# A minibinder for a Bacteroidota lysine–tRNA ligase

The starting design is an 85-residue minibinder that lays its first helix across a set of target strands, with its second helix meeting the edge of that surface. The target is lysine–tRNA ligase from Bacteroidota, the enzyme that attaches lysine to its tRNA. All structures and binding effects described here are model predictions, not experimental findings.

Target sequence, possibly a single domain: MSTVLSEQEQLRRQAMQSLLDMGIDPFPANEFVVNAHAADILENYDRDKLNYKNITIAGRIMSRRVMGSASFFEIQDSTGRIQAYIKRDDVCPDENKDLYNVVFKKLLDIGDIVGIKGYVFTTQTEAIAVHVEEFTVLSKSLRPLPVVKSAEGKNF

Starting binder sequence: PKVEVEVDGNKLKITVGNKVFEKVYDSLEDLKGDLAFYVEAGPQPFKRGMEENEEMKKKFKPYINDEEIIKEILEKYREVLKKLQ

This is the structural model for those sequences.
Amino acid sequence: MSTVLSEQEQLRRQAMQSLLDMGIDPFPANEFVVNAHAADILENYDRDKLNYKNITIAGRIMSRRVMGSASFFEIQDSTGRIQAYIKRDDVCPDENKDLYNVVFKKLLDIGDIVGIKGYVFTTQTEAIAVHVEEFTVLSKSLRPLPVVKSAEGKNF
Amino acid sequence: PKVEVEVDGNKLKITVGNKVFEKVYDSLEDLKGDLAFYVEAGPQPFKRGMEENEEMKKKFKPYINDEEIIKEILEKYREVLKKLQ
Repeated sequence: MSTVLSEQEQLRRQAMQSLLDMGIDPFPANEFVVNAHAADILENYDRDKLNYKNITIAGRIMSRRVMGSASFFEIQDSTGRIQAYIKRDDVCPDENKDLYNVVFKKLLDIGDIVGIKGYVFTTQTEAIAVHVEEFTVLSKSLRPLPVVKSAEGKNF
Repeated sequence: PKVEVEVDGNKLKITVGNKVFEKVYDSLEDLKGDLAFYVEAGPQPFKRGMEENEEMKKKFKPYINDEEIIKEILEKYREVLKKLQ
């Protein structure tokens, strides 16, 4: 873990530089306004009313599964975790696909903070998730997510 | 109506009754990803995708609010994905 962590730190710094070279600010954060939080969505979504049609939420990427031009990921905000579903052509509606093909697939890492805009839906397995229509990098994490260390009797 | 889903290389063909929609993907990987996305996401995002694609919306207009047809399309997606392993 420690040796891999050091290599991951180097790769994450290279990814940050690549974002800067593309003209993408990896820390734009103080202008991103959210209107929803994970726990509130999970508690209040009503599939019959289809509420939450245009939400904006921010969170730390906790997991990501890339499948070509579509991906699944999970974000965590201060209230909880929620799954997100992203398609290249939804977030890149014109001919330039770099936001998905380069930024999302190659330059983002677990632990990075992102903002997403989209709508809430119920998946085939009845999980509540966000279908992403807009995607923004809010903060690159320069370290991998910490591994919870076993501190005897102190898992908070 | 009869629902069929066929894949030839990187081309998807969906048939519902006498209506046909075709889409060519950049690669088979992208096609498989798109199908897997909707199989996992389910009918609600698929219907939204139909509404946002003008050709698909026009061709499948009688079926866009027919959840059973949409579910059958997604089941055919699942079957096709198993064959493409």

At the center, the binder's Phe37 rests on the target's Ala70, Phe72, Tyr85, Lys87 and His131. Around it, the binder's Asp26 and Asp30 form salt bridges with target Arg88, Asp34 with target Lys87, and Glu40 with target Arg65. Each variant is made from the running best, initially this design, and compared with it.

## Helix 1 and the turn beyond it

In Ala36→Val/Gln44→Asn, the original alanine packs against target Met67, while the glutamine only grazes the target around Phe121. The pair is predicted to diminish binding and is dropped. The model cannot place this variant confidently, so no contacts are available to explain the loss.

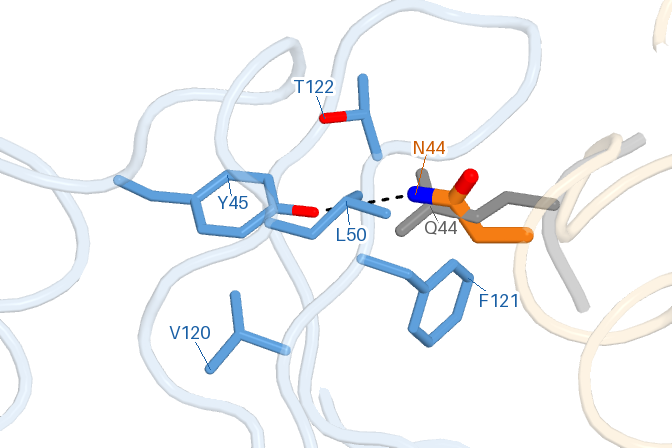
Gln44→Asn near target Val120, Phe121 and Thr122, with the old side chain gray, the new one orange and target residues blue. In every panel, a dashed line is a polar contact in that particular model; the text follows the consensus of the predictions, so the two can differ.

Glu29→Arg/Phe37→Tyr changes a glutamate lying against target Gly68, along with the central phenylalanine. Predicted binding is essentially unchanged, and the starting design stays. Tyr37 keeps the ring's packing and hydrogen-bonds to target His131, while Arg29 comes near the like charge of target Lys105. These effects may cancel, or both may be small.

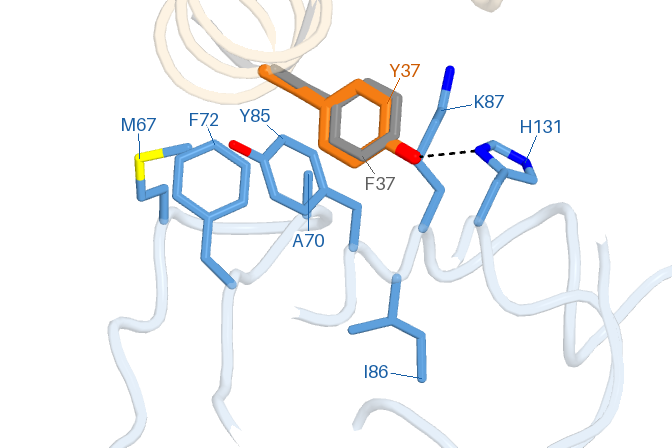
Phe37→Tyr among target Ala70, Phe72, Tyr85, Lys87 and His131.

Asp34→Glu/Gly42→Gln lengthens the acid paired with target Lys87 and replaces a loop glycine that brushes target Gln124. This variant is predicted to diminish binding and is set aside. Its placement is uncertain; the turn may need glycine's flexibility, but either mutation could be responsible.

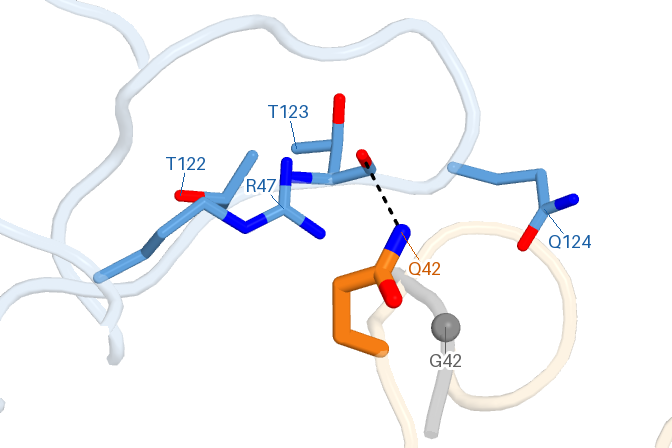
Gly42→Gln beside target Thr122, Thr123 and Gln124.

## Helix 2 and the neighboring aromatic surface

Pro45→Glu replaces a helix 2 proline that packs on target Phe121. It is predicted to boost binding greatly and becomes the running best. Glu45 keeps that contact, packs on target Tyr119, and hydrogen-bonds to both Tyr119 and His131. The binder's Arg48 also trades its salt bridge with target Glu133 for a hydrogen bond to Tyr119. Glutamate probably suits this site because its stem can lie against the rings while its tip reaches their polar groups.

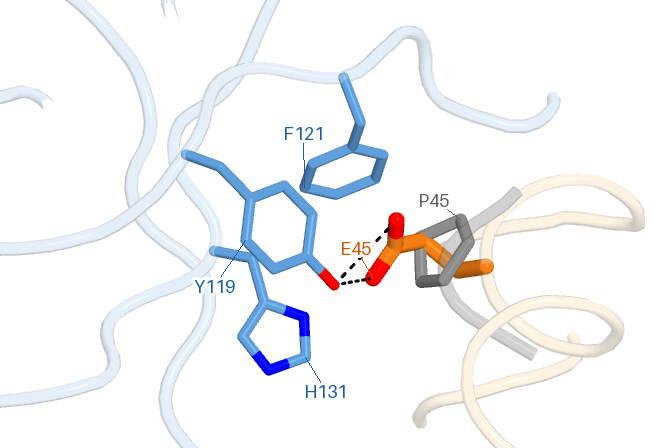
Pro45→Glu with target Tyr119, Phe121 and His131.

Asp26→Glu/Phe37→Tyr alters a loop acid paired with target Arg88 and again changes the central ring. The model predicts no appreciable change in binding, so neither mutation is kept. Glu26 preserves the salt bridge, and Tyr37 again hydrogen-bonds to target His131, apparently without net benefit.

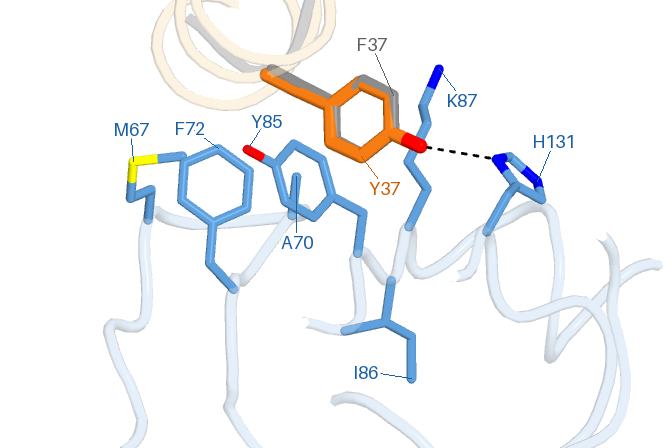
Phe37→Tyr with target Phe72, Tyr85, Lys87 and His131.

Before Glu40→Asp/Ala41→His, the glutamate pairs with target Arg65, packs on Phe72 and shares a backbone hydrogen bond with Gln124; the alanine sits against target Tyr85 and Phe121. The variant is predicted to diminish binding sharply and is discarded. No reliable arrangement emerges. Histidine may be too large for alanine's place, though the shortened acid could also matter.

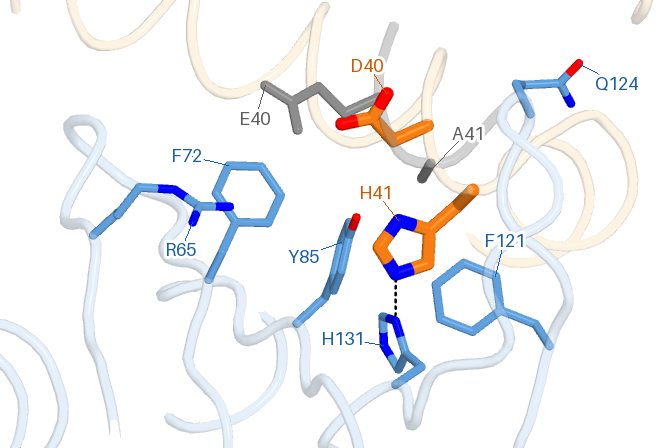
Glu40→Asp/Ala41→His near target Arg65, Phe72, Tyr85, Phe121 and Gln124.

Glu45→Gln removes the charge from the side chain bonded to target Tyr119 and His131. This mutation is predicted to diminish binding, and glutamate stays. Gln45 retains both the hydrogen bonds and the packing, so the contacts alone do not explain the loss. A charged carboxylate may simply be the stronger hydrogen-bond acceptor.

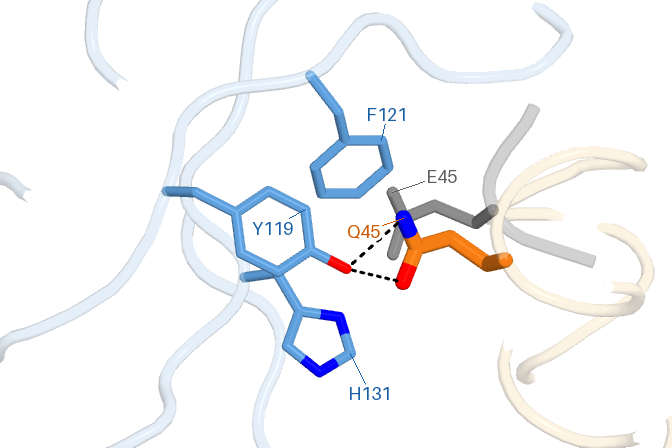
Glu45→Gln with target Tyr119, Phe121 and His131.

## Along helix 1, and out to helix 4

Asp30→Asn/Tyr38→Gln changes an aspartate that contacts target Ser69 and Arg88, and a tyrosine hydrogen-bonded to target Lys87. Together they are predicted to diminish binding and are not adopted. Asn30 still holds Ser69 but loses the Arg88 salt bridge, and Gln38 hardly reaches Lys87. Weaker contact with either basic residue could account for the result.

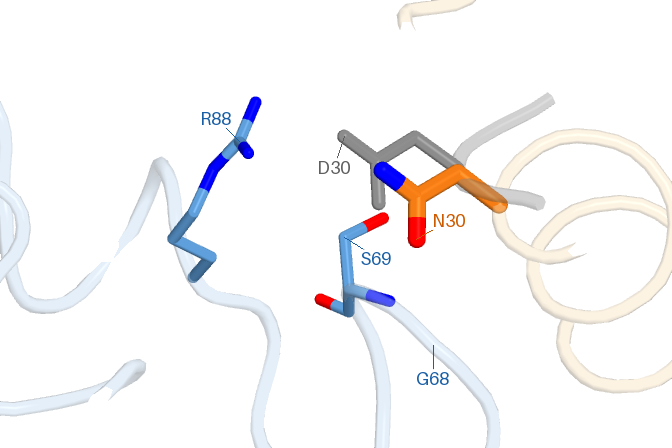
Asp30→Asn beside target Gly68, Ser69 and Arg88.

Phe37→Tyr/Glu40→Asn changes the central ring together with the glutamate paired with target Arg65. The combination is predicted to boost binding, making it the running best. Tyr37 hydrogen-bonds to target His131. Asn40 gives up the salt bridge, keeps its contacts with target Phe72 and Gln124, and adds packing on Tyr85. A compact amide may fit these rings better, although this variant cannot separate the two mutations.

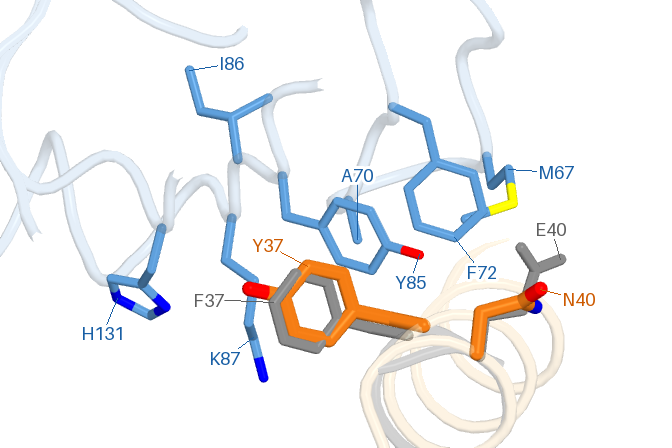
Phe37→Tyr/Glu40→Asn with target Phe72, Tyr85, Lys87 and His131.

Lys82→Glu reverses a charge on helix 4, where the lysine makes no lasting contact with the target. It is predicted to boost binding and is carried forward. Glu82 makes no steady contact either, and the binder's Tyr37 loses its packing on target Phe72, so the contacts leave the gain unexplained. A more negative binder might suit the site's basic residues.

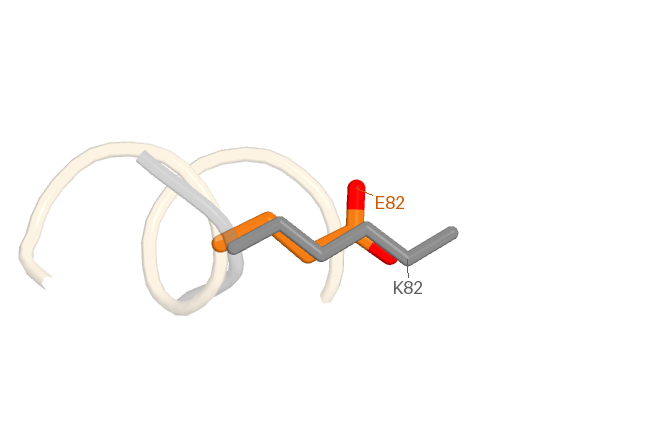
Lys82→Glu, with no target residue close enough to be drawn.

Tyr37→Thr/Tyr38→Asp replaces the ring that contacts target Ala70, Tyr85, Lys87 and His131, and its neighbor, which holds Lys87. The pair is predicted to diminish binding severely and is rejected. The model finds no convincing way to dock it, plausibly because short side chains cannot cover the surface the rings occupied.

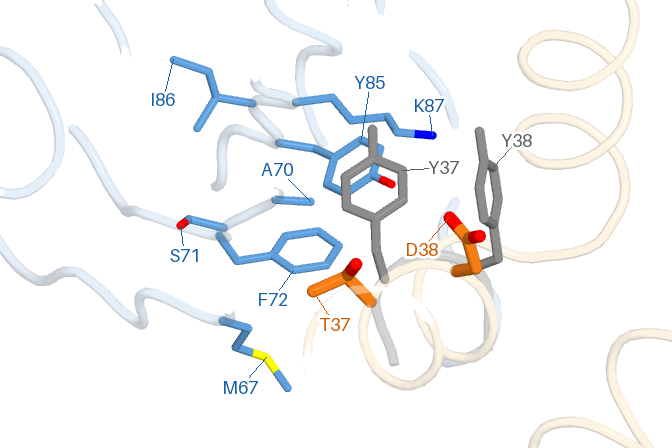
Tyr37→Thr/Tyr38→Asp near target Ala70, Phe72, Tyr85 and Lys87.

Asn40→Glu restores the original residue where asparagine packs on target Phe72 and Tyr85. The reversal is predicted to diminish binding, so Asn40 remains. The salt bridge with target Arg65 returns, but position 40 loses its Tyr85 packing and the binder's Tyr38 loses its hydrogen bond to Lys87. This single mutation isolates asparagine's advantage and suggests that close fit matters more here than charge pairing.

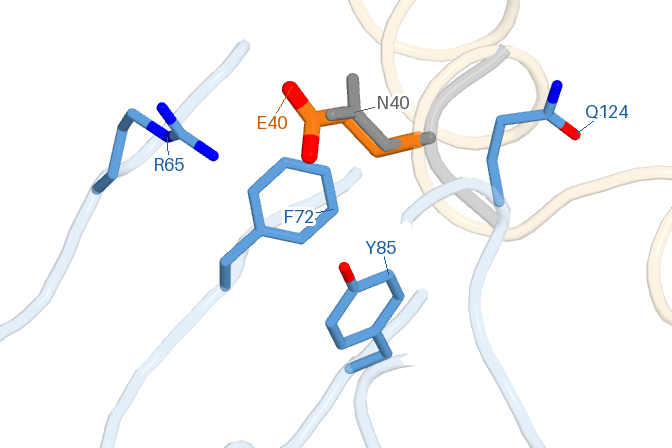
Asn40→Glu with target Arg65, Phe72, Tyr85 and Gln124.

Asp26→Glu/Asn40→His changes the acid paired with target Arg88 and the same asparagine against Phe72 and Tyr85. This variant is predicted to diminish binding substantially and is dropped. Glu26 keeps its salt bridge, while His40 retains target Phe72 and Gln124 but loses Tyr85. Histidine's bulk is the likelier cause, since Glu26 appeared earlier without evident harm.

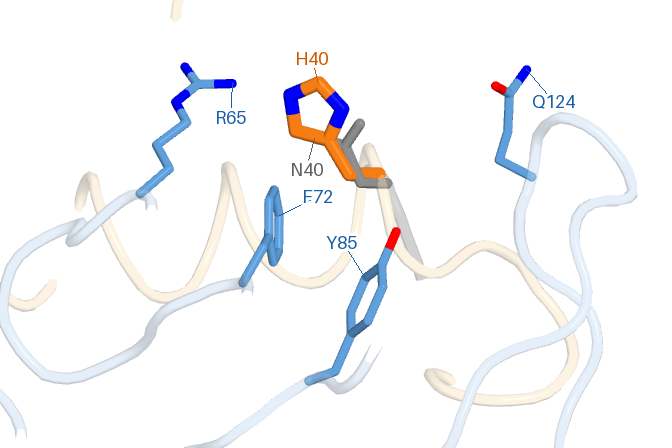
Asn40→His with target Arg65, Phe72, Tyr85 and Gln124.

## The flanks of the interface

Ala36→Ile/Arg48→Lys changes the alanine against target Met67 and the arginine that packs on and hydrogen-bonds to target Tyr119. The pair is predicted to boost binding and takes over as the running best. Ile36 reaches both Met67 and Phe72, while Lys48 keeps only the packing on Tyr119. The binder's Tyr37 regains target Phe72, and Asn40 adds a backbone hydrogen bond with Tyr85. Fuller hydrophobic packing is a plausible reason, but neither mutation is tested alone.

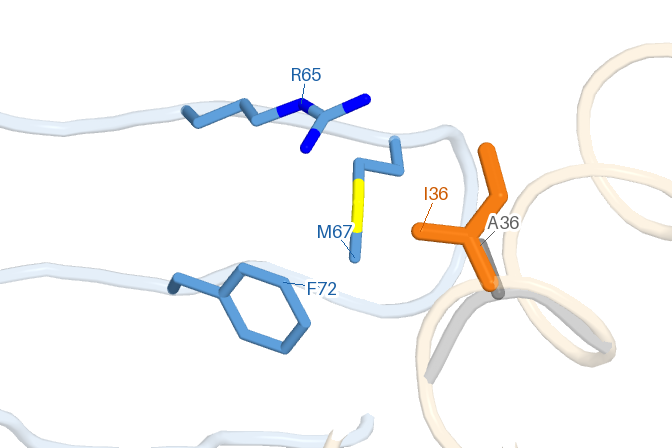
Ala36→Ile beside target Arg65, Met67 and Phe72.

Asp30→Gln/Glu45→Ile replaces the aspartate now resting on target Gly68 and Ser69, and the glutamate bonded to target Tyr119 and His131. It is predicted to diminish binding markedly, leaving the running best in place. The binding geometry is unresolved. Isoleucine cannot supply glutamate's hydrogen bonds, though the change at position 30 may contribute too.

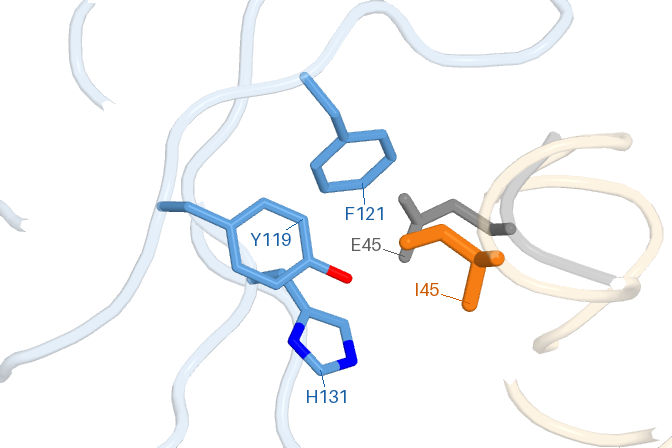
Glu45→Ile near target Tyr119, Phe121 and His131.

Glu45→Tyr puts a ring where glutamate contacts target Tyr119, Phe121 and His131. On its own, this mutation is predicted to diminish binding greatly, and it is discarded. No dependable complex is modelled. Despite its aromatic neighbors, tyrosine is probably too bulky here, and its hydroxyl a poor substitute for a carboxylate.

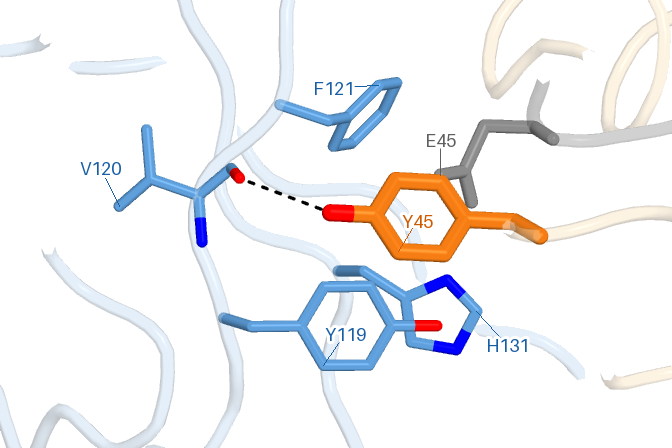
Glu45→Tyr near target Tyr119, Val120, Phe121 and His131.

Gly42→Ser/Glu45→Gln changes the glycine grazing target Gln124 and the glutamate bonded to target Tyr119 and His131. The variant is predicted to diminish binding steeply and is not kept. It has no trustworthy placement. Gln45 alone cost less in an earlier background, so losing glycine may add to the penalty.

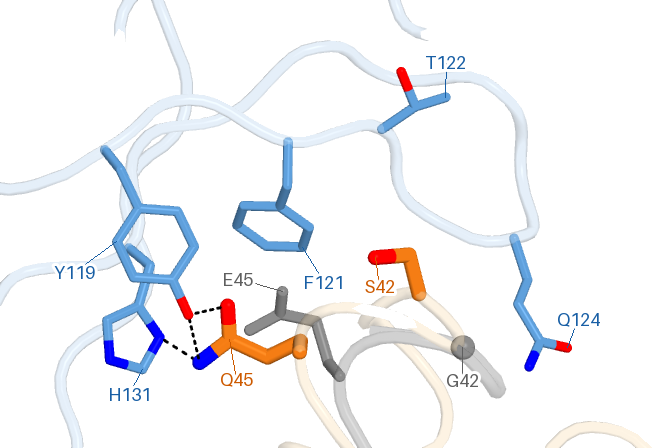
Gly42→Ser/Glu45→Gln near target Tyr119, Phe121, Gln124 and His131.

## The assembled interface

The best design overall carries Ala36→Ile/Phe37→Tyr/Glu40→Asn/Pro45→Glu/Arg48→Lys/Lys82→Glu. It is predicted to bind far better than the starting design, and its interface is modelled with confidence.

Final binder sequence: PKVEVEVDGNKLKITVGNKVFEKVYDSLEDLKGDLIYYVNAGPQEFKKGMEENEEMKKKFKPYINDEEIIKEILEKYREVLEKLQ

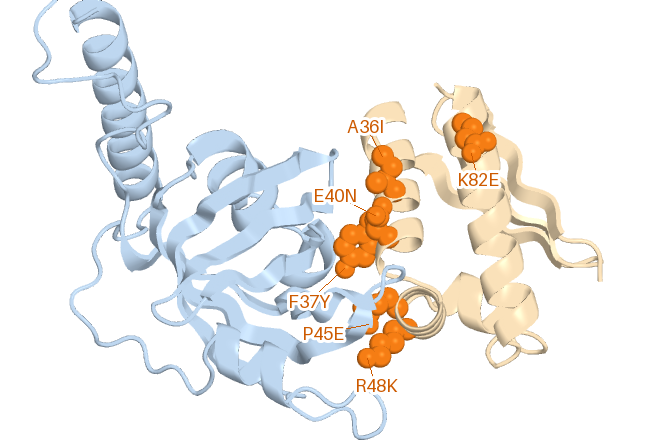
The whole final complex, with the target pale blue, the binder pale orange and side chains that differ from the start as orange spheres.

## What this target wants from a binder

The predictions most clearly favor glutamate at binder position 45, hydrogen-bonded to target Tyr119 and His131. Proline, glutamine and tyrosine all fare worse. At binder position 40 they favor a compact, neutral asparagine against target Phe72 and Tyr85, even over a glutamate that forms a salt bridge.

Binder position 37 appears to need an aromatic ring, with little to choose between phenylalanine and tyrosine, whose hydrogen bond to target His131 is absent from the final model. Around it, the favored design has Ile36 against target Met67 and Phe72, Tyr38 on Lys87 and Lys48 on Tyr119. Its acids at 26, 30 and 34 meet target Arg88, Ser69 and Lys87, respectively. The distant Glu82 is also favored, for reasons that remain unclear.

On the evidence of paired mutations, the predictions argue against shrinking the binder's rings at 37 and 38, putting histidine at 40 or 41, or replacing Gly42.